# Minibinder replacements against phenylethanolamine N-methyltransferase

A phenylalanine sits among aliphatic side chains on the strands of this target, phenylethanolamine N-methyltransferase from Perciformes (possibly a single domain of it). The binder is a 68-residue miniprotein. Every structure and binding outcome here comes from computation rather than experiment.

Target sequence: VNRPQPLAHDALPSAGADCLVSSFCLESASPDLAAFTRALGHIGRLLRPGGHLLLIGALGITYYMAGDGVKIPTVPVNEAQVCASLKESGYTLIRLEVYTVPQDMNVGTDDAYGVFFVKAMKE

Starting binder: SVYIINPPPGYNPRGVKMSKKERKKARKRRKKLIKRLEKKFGDKVVAMPLSDFSEEIFDRMFKLVDSN

Co-folded model of the target and the binder:
């Protein structure tokens, strides 16, 4: 920064976070896989090198129902795409777990087939 | 520090409609998970509180936090 300004201290990461927990955000807010991967890179700038990402999200989701009844399009990612996006955006995968949603437990608010649970480390 | 990024406003991910008892249980589990995160990863600096989730999601989040 060439000319630093007084900012809220919590708005300036001094050494980066130790851990970032992201739940159901990136696949819900990204228009496509490339944007999903770029978003992983962007949130990674909040982490210190060696910091951990805990990423939880919906698998195969093409939309969700907003609180006002509007369908919001999402990006359907599968397990392999999540792993590839992590690698491409500078993470080492530590753990991937998948919970497949039973068909009779479909809640009608989105069309995900499962939930992924990732622990990764920022390189 | 620990940063938290929540679902978009209005999105209830895998949301089963929860009874009052289920929401109270979820709030207790959320608080325990936050404490577990703070213990494992240091002092908390959180932009937003962690959302409430179903028991199945919280169970797996606890396992994820504890894994190595």

At the start, the binder's first strand pairs with the target backbone from Asp18 to Ser23, and the following loop reaches target Phe24, Tyr64 and Asp110. The binder's first helix rests against target Cys19 and Val21, while its second covers the strand phenylalanine, Phe117. Each mutant is built on the best design so far, called the baseline, and compared with it. All replacements are in the binder.

## 1. Tyr3Trp

In terms of predicted binding, Tyr3Trp is neither a gain nor a loss. This first-strand position keeps its backbone hydrogen bonds to target Cys19 and Val21, while the larger ring trades target Leu46 for Pro13. Binder Arg14 loses its salt bridge to target Asp110. The starting design remains the baseline.

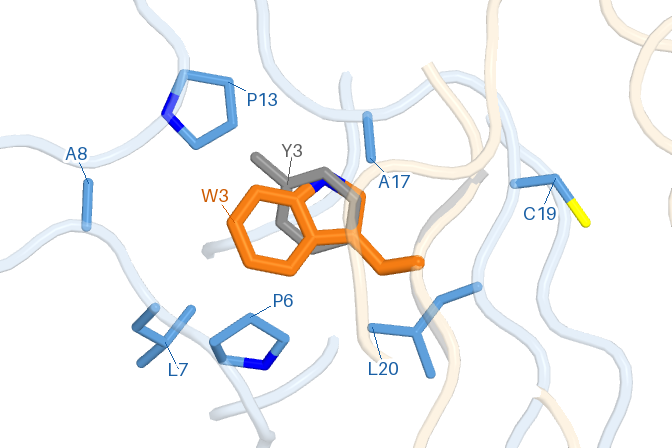
Tyr3Trp, with the old side chain in gray, the new one in orange, and target residues including Pro13, Ala17 and Leu20 in blue. In every panel, a dashed line is a polar contact in that particular model; some don't hold up in repeat predictions, and the text doesn't count them.

## 2. Pro7Phe and Leu37His

Pro7Phe and Leu37His are evaluated together, and the computed call is strongly unfavorable. In the baseline, loop residue Pro7 lies against target Ser23 and Phe24, and first-helix Leu37 against target Val21. The mutant cannot be placed reliably on the target. Crowding in the loop or a polar ring beside valine could be responsible, and the pair is dropped.

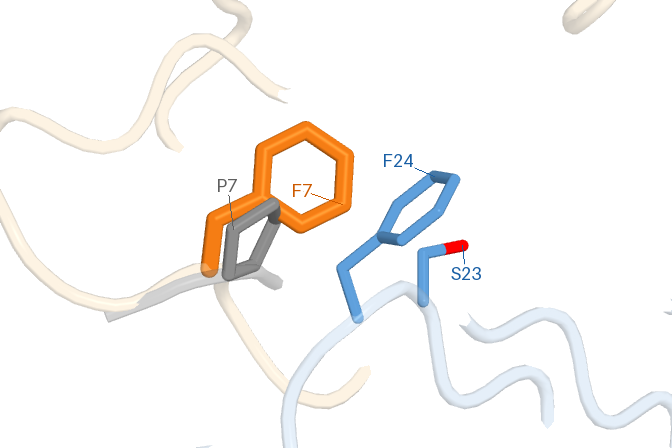
Pro7Phe beside target Ser23 and Phe24.

## 3. Ser1Gly

Ser1Gly against the target: no predicted effect. At the tip of the first strand, glycine makes the same hydrogen bonds to target Asp18 and Cys19 as serine. These use the binder's backbone, which probably makes the side chain dispensable. The baseline keeps serine.

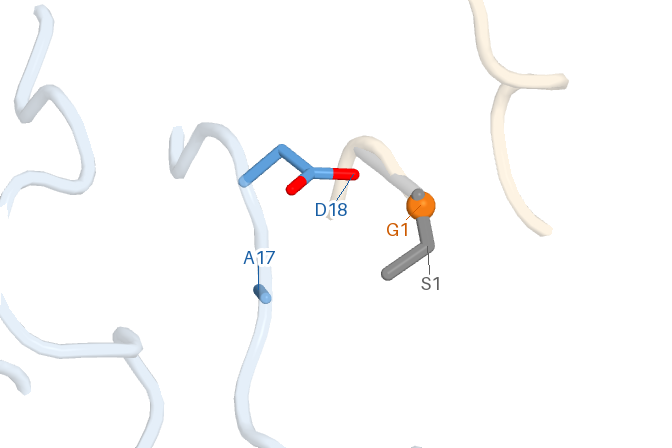
Ser1Gly near target Ala17 and Asp18.

## 4. Gly10Pro

For modelled binding, Gly10Pro is an improvement over the baseline. This loop position gives up a backbone hydrogen bond to target Gly67, and proline only grazes target Tyr64, so local contacts do not explain the gain.

The whole binder shifts, however. Its Tyr11 gains target Ala58 and Ile61, its Tyr3 moves to target Leu12, and its Ser1 releases target Asp18 and Cys19. The second strand now lies along the stretch of target that the first strand occupied. Removing a flexible glycine may favor this arrangement. Gly10Pro is carried forward.

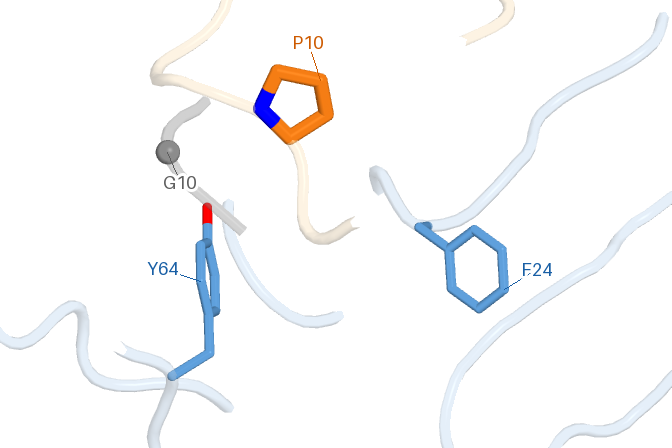
Gly10Pro near target Phe24 and Tyr64, with the old binder laid onto the new pose.

## 5. Asp43Gly and Met61Thr

For Asp43Gly with Met61Thr, the predicted effect on binding is unfavorable. Loop residue Asp43 has a backbone hydrogen bond to target Asp18 despite their like charges, whereas glycine makes no lasting contact. In the second helix, Met61 covers target Ile56 and Phe117, which the shorter threonine hardly reaches.

The binder also shifts, restoring its Ser1 hydrogen bonds and breaking the one from its Tyr11 to target Asp110. Either replacement could account for the decline, and neither is kept.

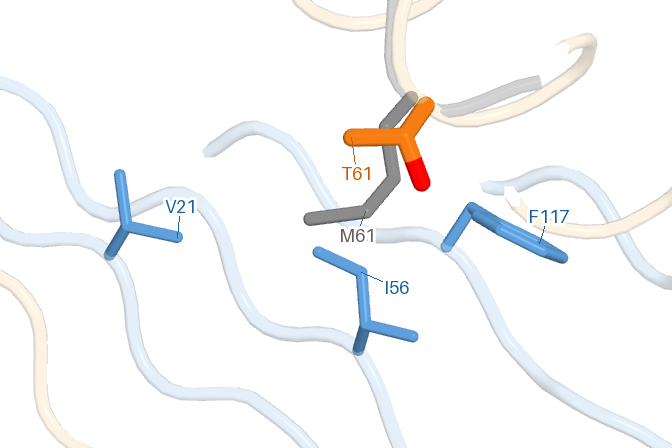
Met61Thr with target Val21, Ile56 and Phe117.

## 6. Tyr11Arg

Tyr11Arg against the target: unfavorable in the prediction. From the binder's loop, tyrosine nestles among target Phe24, Ala58, Ile61 and Tyr64 and hydrogen-bonds to Asp110. Arginine retains only Tyr64, although its charge might seem to suit the aspartate. The pocket appears to prefer an aromatic ring with a polar tip, and tyrosine stays.

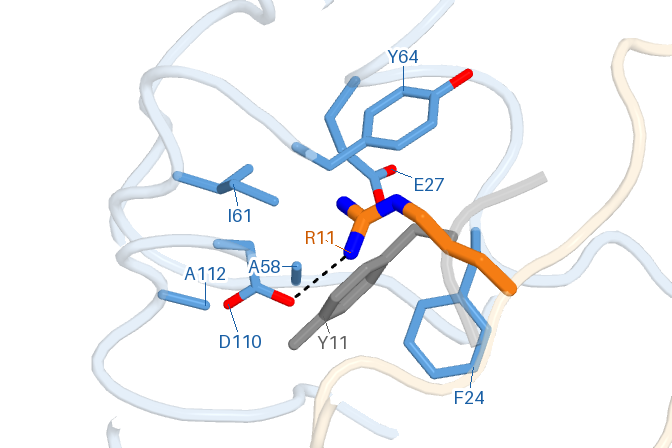
Tyr11Arg among target Phe24, Ala58, Ile61, Tyr64 and Asp110.

## 7. Ile57Ala

In expected binding, Ile57Ala is a step backward. Isoleucine extends from the second helix onto target Val115 and Phe117, while alanine merely brushes Phe117. Binder Tyr11 also loses its contacts with target Ala58 and Asp110. A methyl group is probably too small to cover this nonpolar patch, and the baseline stands.

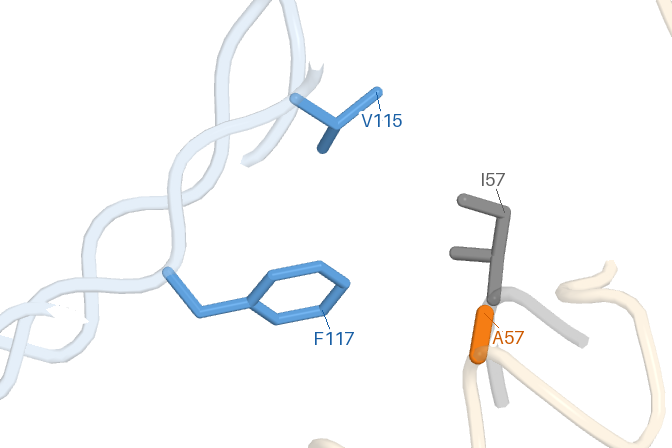
Ile57Ala opposite target Val115 and Phe117.

## 8. Ala47Leu

Ala47Leu is assessed for binding, and the computed call is neutral. The longer side chain turns a marginal contact between the second strand and target Val21 into full packing, but binder Ile57 loses target Val115. The two changes may offset each other. Leucine is not adopted.

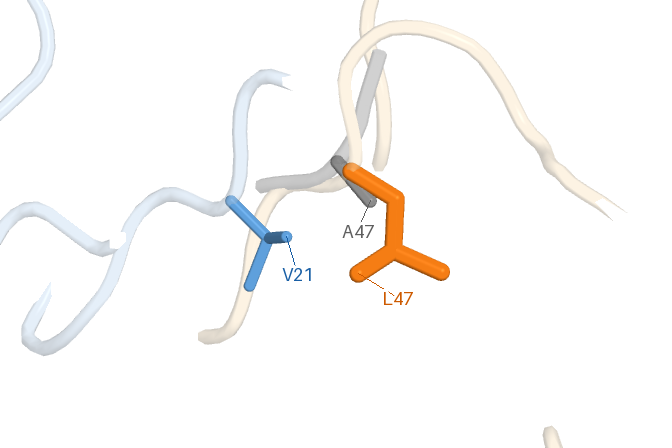
Ala47Leu next to target Val21.

## 9. Ser1Lys and Leu64Asn

Ser1Lys with Leu64Asn: predicted to be strongly unfavorable. Position 1 has no stable target contact before or after. Leu64, in the second helix, lies against target Leu54, Arg95, Phe117, Val118 and Lys119, and asparagine keeps only Arg95, adding a hydrogen bond to it. The binder shifts, and its Val65 loses a backbone hydrogen bond to target Lys119. Lost nonpolar packing is the likelier cause, though neither replacement is tested alone. Both are discarded.

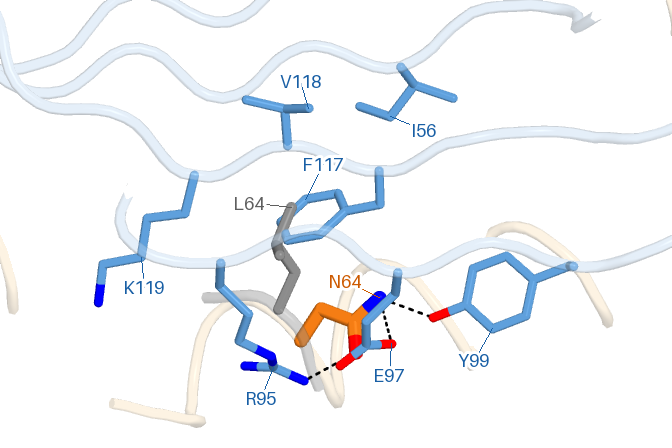
Leu64Asn with target Arg95, Phe117, Val118 and Lys119.

## 10. Tyr3Leu and Leu37Gln

In terms of predicted binding, Tyr3Leu with Leu37Gln is a large step backward. In the baseline, first-strand Tyr3 touches target Leu12, and first-helix Leu37 meets target Val21 and Leu54. The mutant yields no trustworthy arrangement and is dropped. As in mutant 2, a polar residue at position 37 accompanies a steep decline, suggesting a need for nonpolar character there, although both cases include a second replacement.

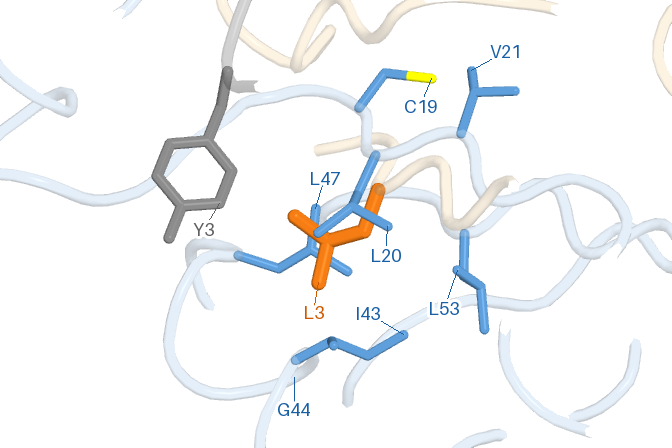
Tyr3Leu near target Cys19, Leu20, Val21 and Ile43, with the mutant laid onto the earlier design's pose.

## 11. Ala47Leu and Ile57His

Ala47Leu and Ile57His are evaluated as a pair, and the modelled effect is neutral. Leu47 again meets target Val21. His57 keeps the second helix on target Phe117 and exchanges Val115 for Phe24. Elsewhere, binder Met61 gains target Leu54, while binder Leu37 and Phe53 lose target Val21 and Phe24, respectively. Histidine's ring may supply bulk that alanine lacks at position 57. The baseline is unchanged.

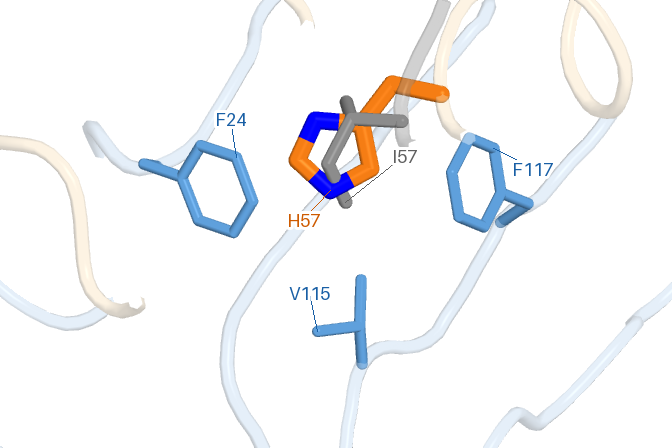
Ile57His with target Phe24, Val115 and Phe117.

## 12. Val2Met

Val2Met against the target: no computed effect. In the current arrangement, neither side chain at this first-strand position holds a consistent contact with the target, so methionine's extra reach presumably goes unused. Valine stays.

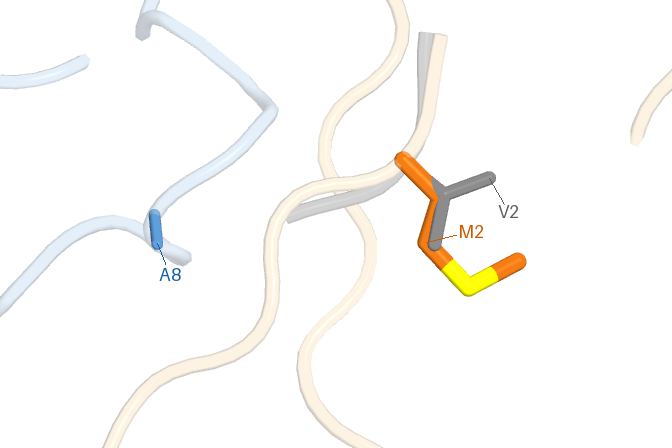
Val2Met shown with target Ala8.

## 13. Tyr3Leu and Pro9Ile

Tyr3Leu with Pro9Ile sets predicted binding back from the baseline. Leu3 keeps target Leu12, adds Ala17, Leu20 and Leu46, and pairs with the backbone of Cys19 and Val21. In the loop, Ile9 retains a backbone hydrogen bond to target Tyr64 and adds Ala66 and Ile72.

These gains come with a shift that returns the first strand to its starting partners and pulls binder Lys44 off target Pro13 and Ala17. Displacing the second strand may cost more than the new contacts repay. Neither replacement is retained.

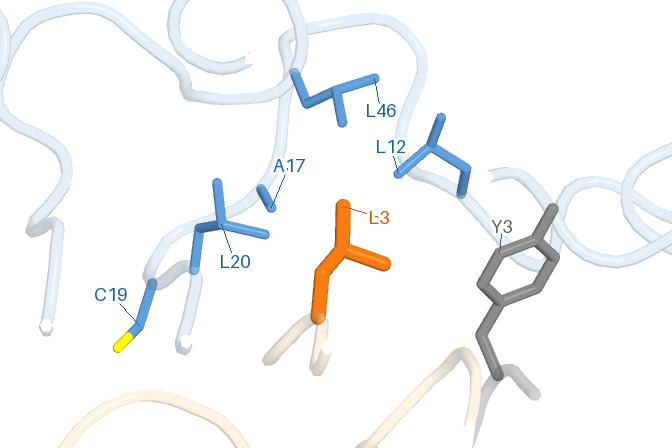
Tyr3Leu among target Leu12, Ala17, Leu20 and Leu46, with the old binder laid onto the new pose.

## 14. Leu50Tyr and Leu64Gln

For Leu50Tyr with Leu64Gln, the computed call on binding is unfavorable. Loop position 50 only skims target Val21 and Ser23 with either side chain. Gln64 stays against target Arg95 and Phe117 and hydrogen-bonds to the latter's backbone, but loses leucine's packing with Leu54, Val118 and Lys119. Binder Lys63 also comes near the like-charged target Arg95. As in mutant 9, an amide seems a poor substitute for leucine here. The pair is set aside.

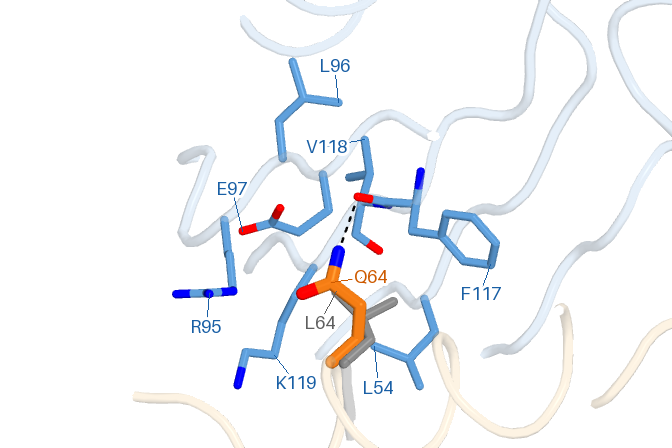
Leu64Gln with target Leu54, Arg95, Phe117 and Lys119.

## 15. Val16Leu and Met48Ile

Val16Leu with Met48Ile: favorable for predicted binding. In the loop, Leu16 reaches target Gly67, where valine has no regular contact. On the second strand, Met48 touches target Ser22 and Cys25 and pairs with the backbone of Val21. Ile48 extends that pairing to Ser23 and fits against Leu20, Cys25 and Ile43.

Beta-branched residues such as isoleucine suit strands, which may help secure the pairing, but the two replacements' contributions cannot be separated. Both enter the baseline.

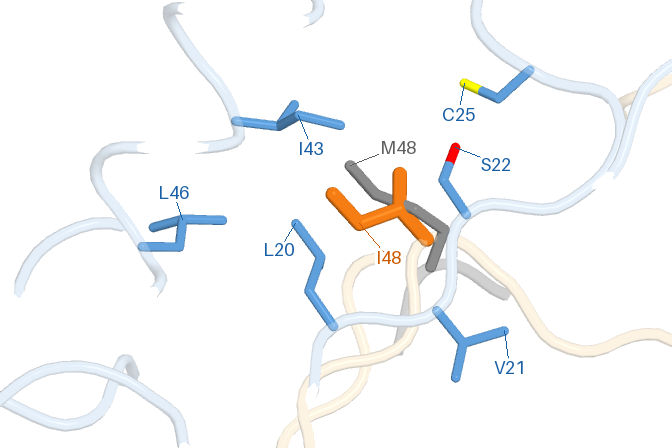
Met48Ile among target Leu20, Val21, Ser22, Cys25 and Ile43.

## 16. Pro49Ala

In modelled binding, Pro49Ala is an improvement over the baseline. Just past the second strand, both residues make a backbone hydrogen bond to target Ser23. The differences lie elsewhere: binder Leu37 gains target Cys19 and Leu54, while binder Tyr11 loses target Ala58. Lifting proline's backbone constraint may let the binder settle, though the local contacts do not show how. Alanine is carried forward.

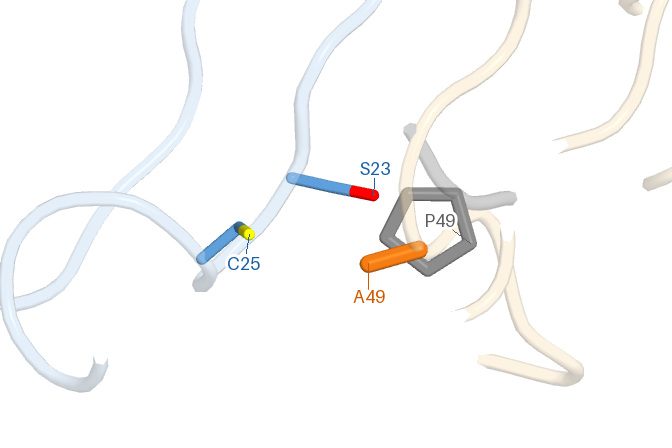
Pro49Ala beside target Ser23 and Cys25.

## 17. Pro10Arg and Met61Gln

Pro10Arg and Met61Gln are assessed together, and the prediction is neutral. Arg10, like proline, only grazes target Tyr64, so the loop may not need proline specifically. Gln61 preserves methionine's contacts with target Ile56 and Phe117, which suggests, alongside the threonine mutant, that reach matters at this helix position. Binder Pro9 loses target Ile72, and binder Ala49 its hydrogen bond to target Ser23. The baseline stands.

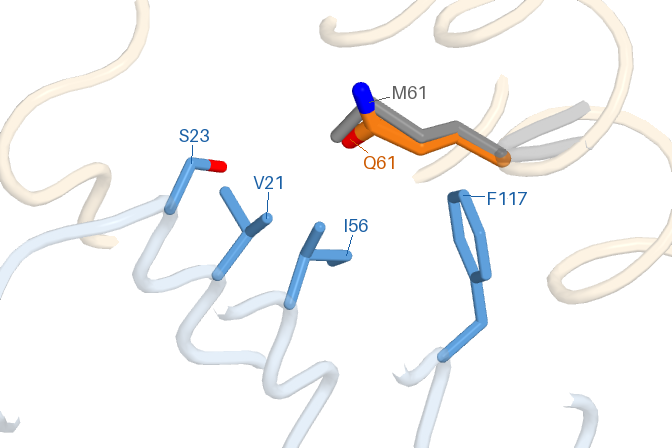
Met61Gln with target Val21, Ser23, Ile56 and Phe117.

## The resulting design

The best design is mutant 16, carrying Gly10Pro, Val16Leu, Met48Ile and Pro49Ala. Its predicted binding is far better than that of the starting design, and its interface is modelled with confidence.

Final binder: SVYIINPPPPYNPRGLKMSKKERKKARKRRKKLIKRLEKKFGDKVVAIALSDFSEEIFDRMFKLVDSN

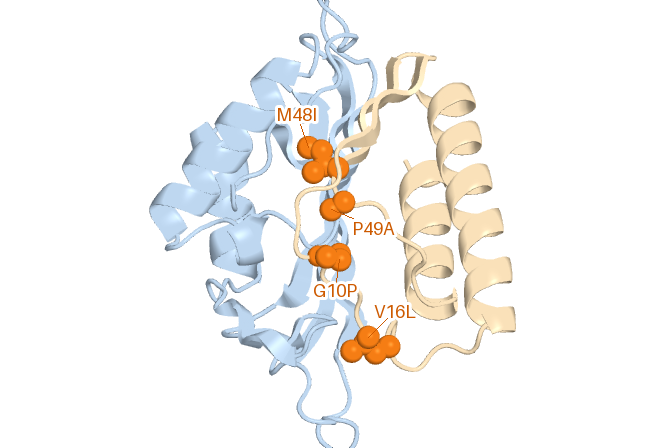
The whole final complex, with the target in pale blue, the binder in pale orange, and side chains that differ from the start as orange spheres.

## What this target wants

The predictions favor a binder whose second strand pairs with target Asp18 to Ser23 through the backbone of positions 44, 46 and 48. Beta-branched, nonpolar side chains appear to suit it, with binder Val46 on target Leu20 and binder Ile48 reaching target Cys25 and Ile43. Alanine is preferred to proline at binder position 49, and proline to glycine at 10.

Around target Phe117, they favor leucine at binder position 64, a bulky residue at 57 and a long one at 61. Histidine at 57 and glutamine at 61 are tolerated in the pairs tried. Binder position 11 is best left as tyrosine, spanning target Phe24, Tyr64 and Asp110, and position 37 as leucine, against target Cys19, Val21 and Leu54.

The predictions argue against arginine at binder position 11 and alanine at 57. On the weaker evidence of paired replacements, they also discourage polar residues at 37 and 64, threonine at 61, and changes that draw the first strand back into the second strand's place, even when those changes add local contacts.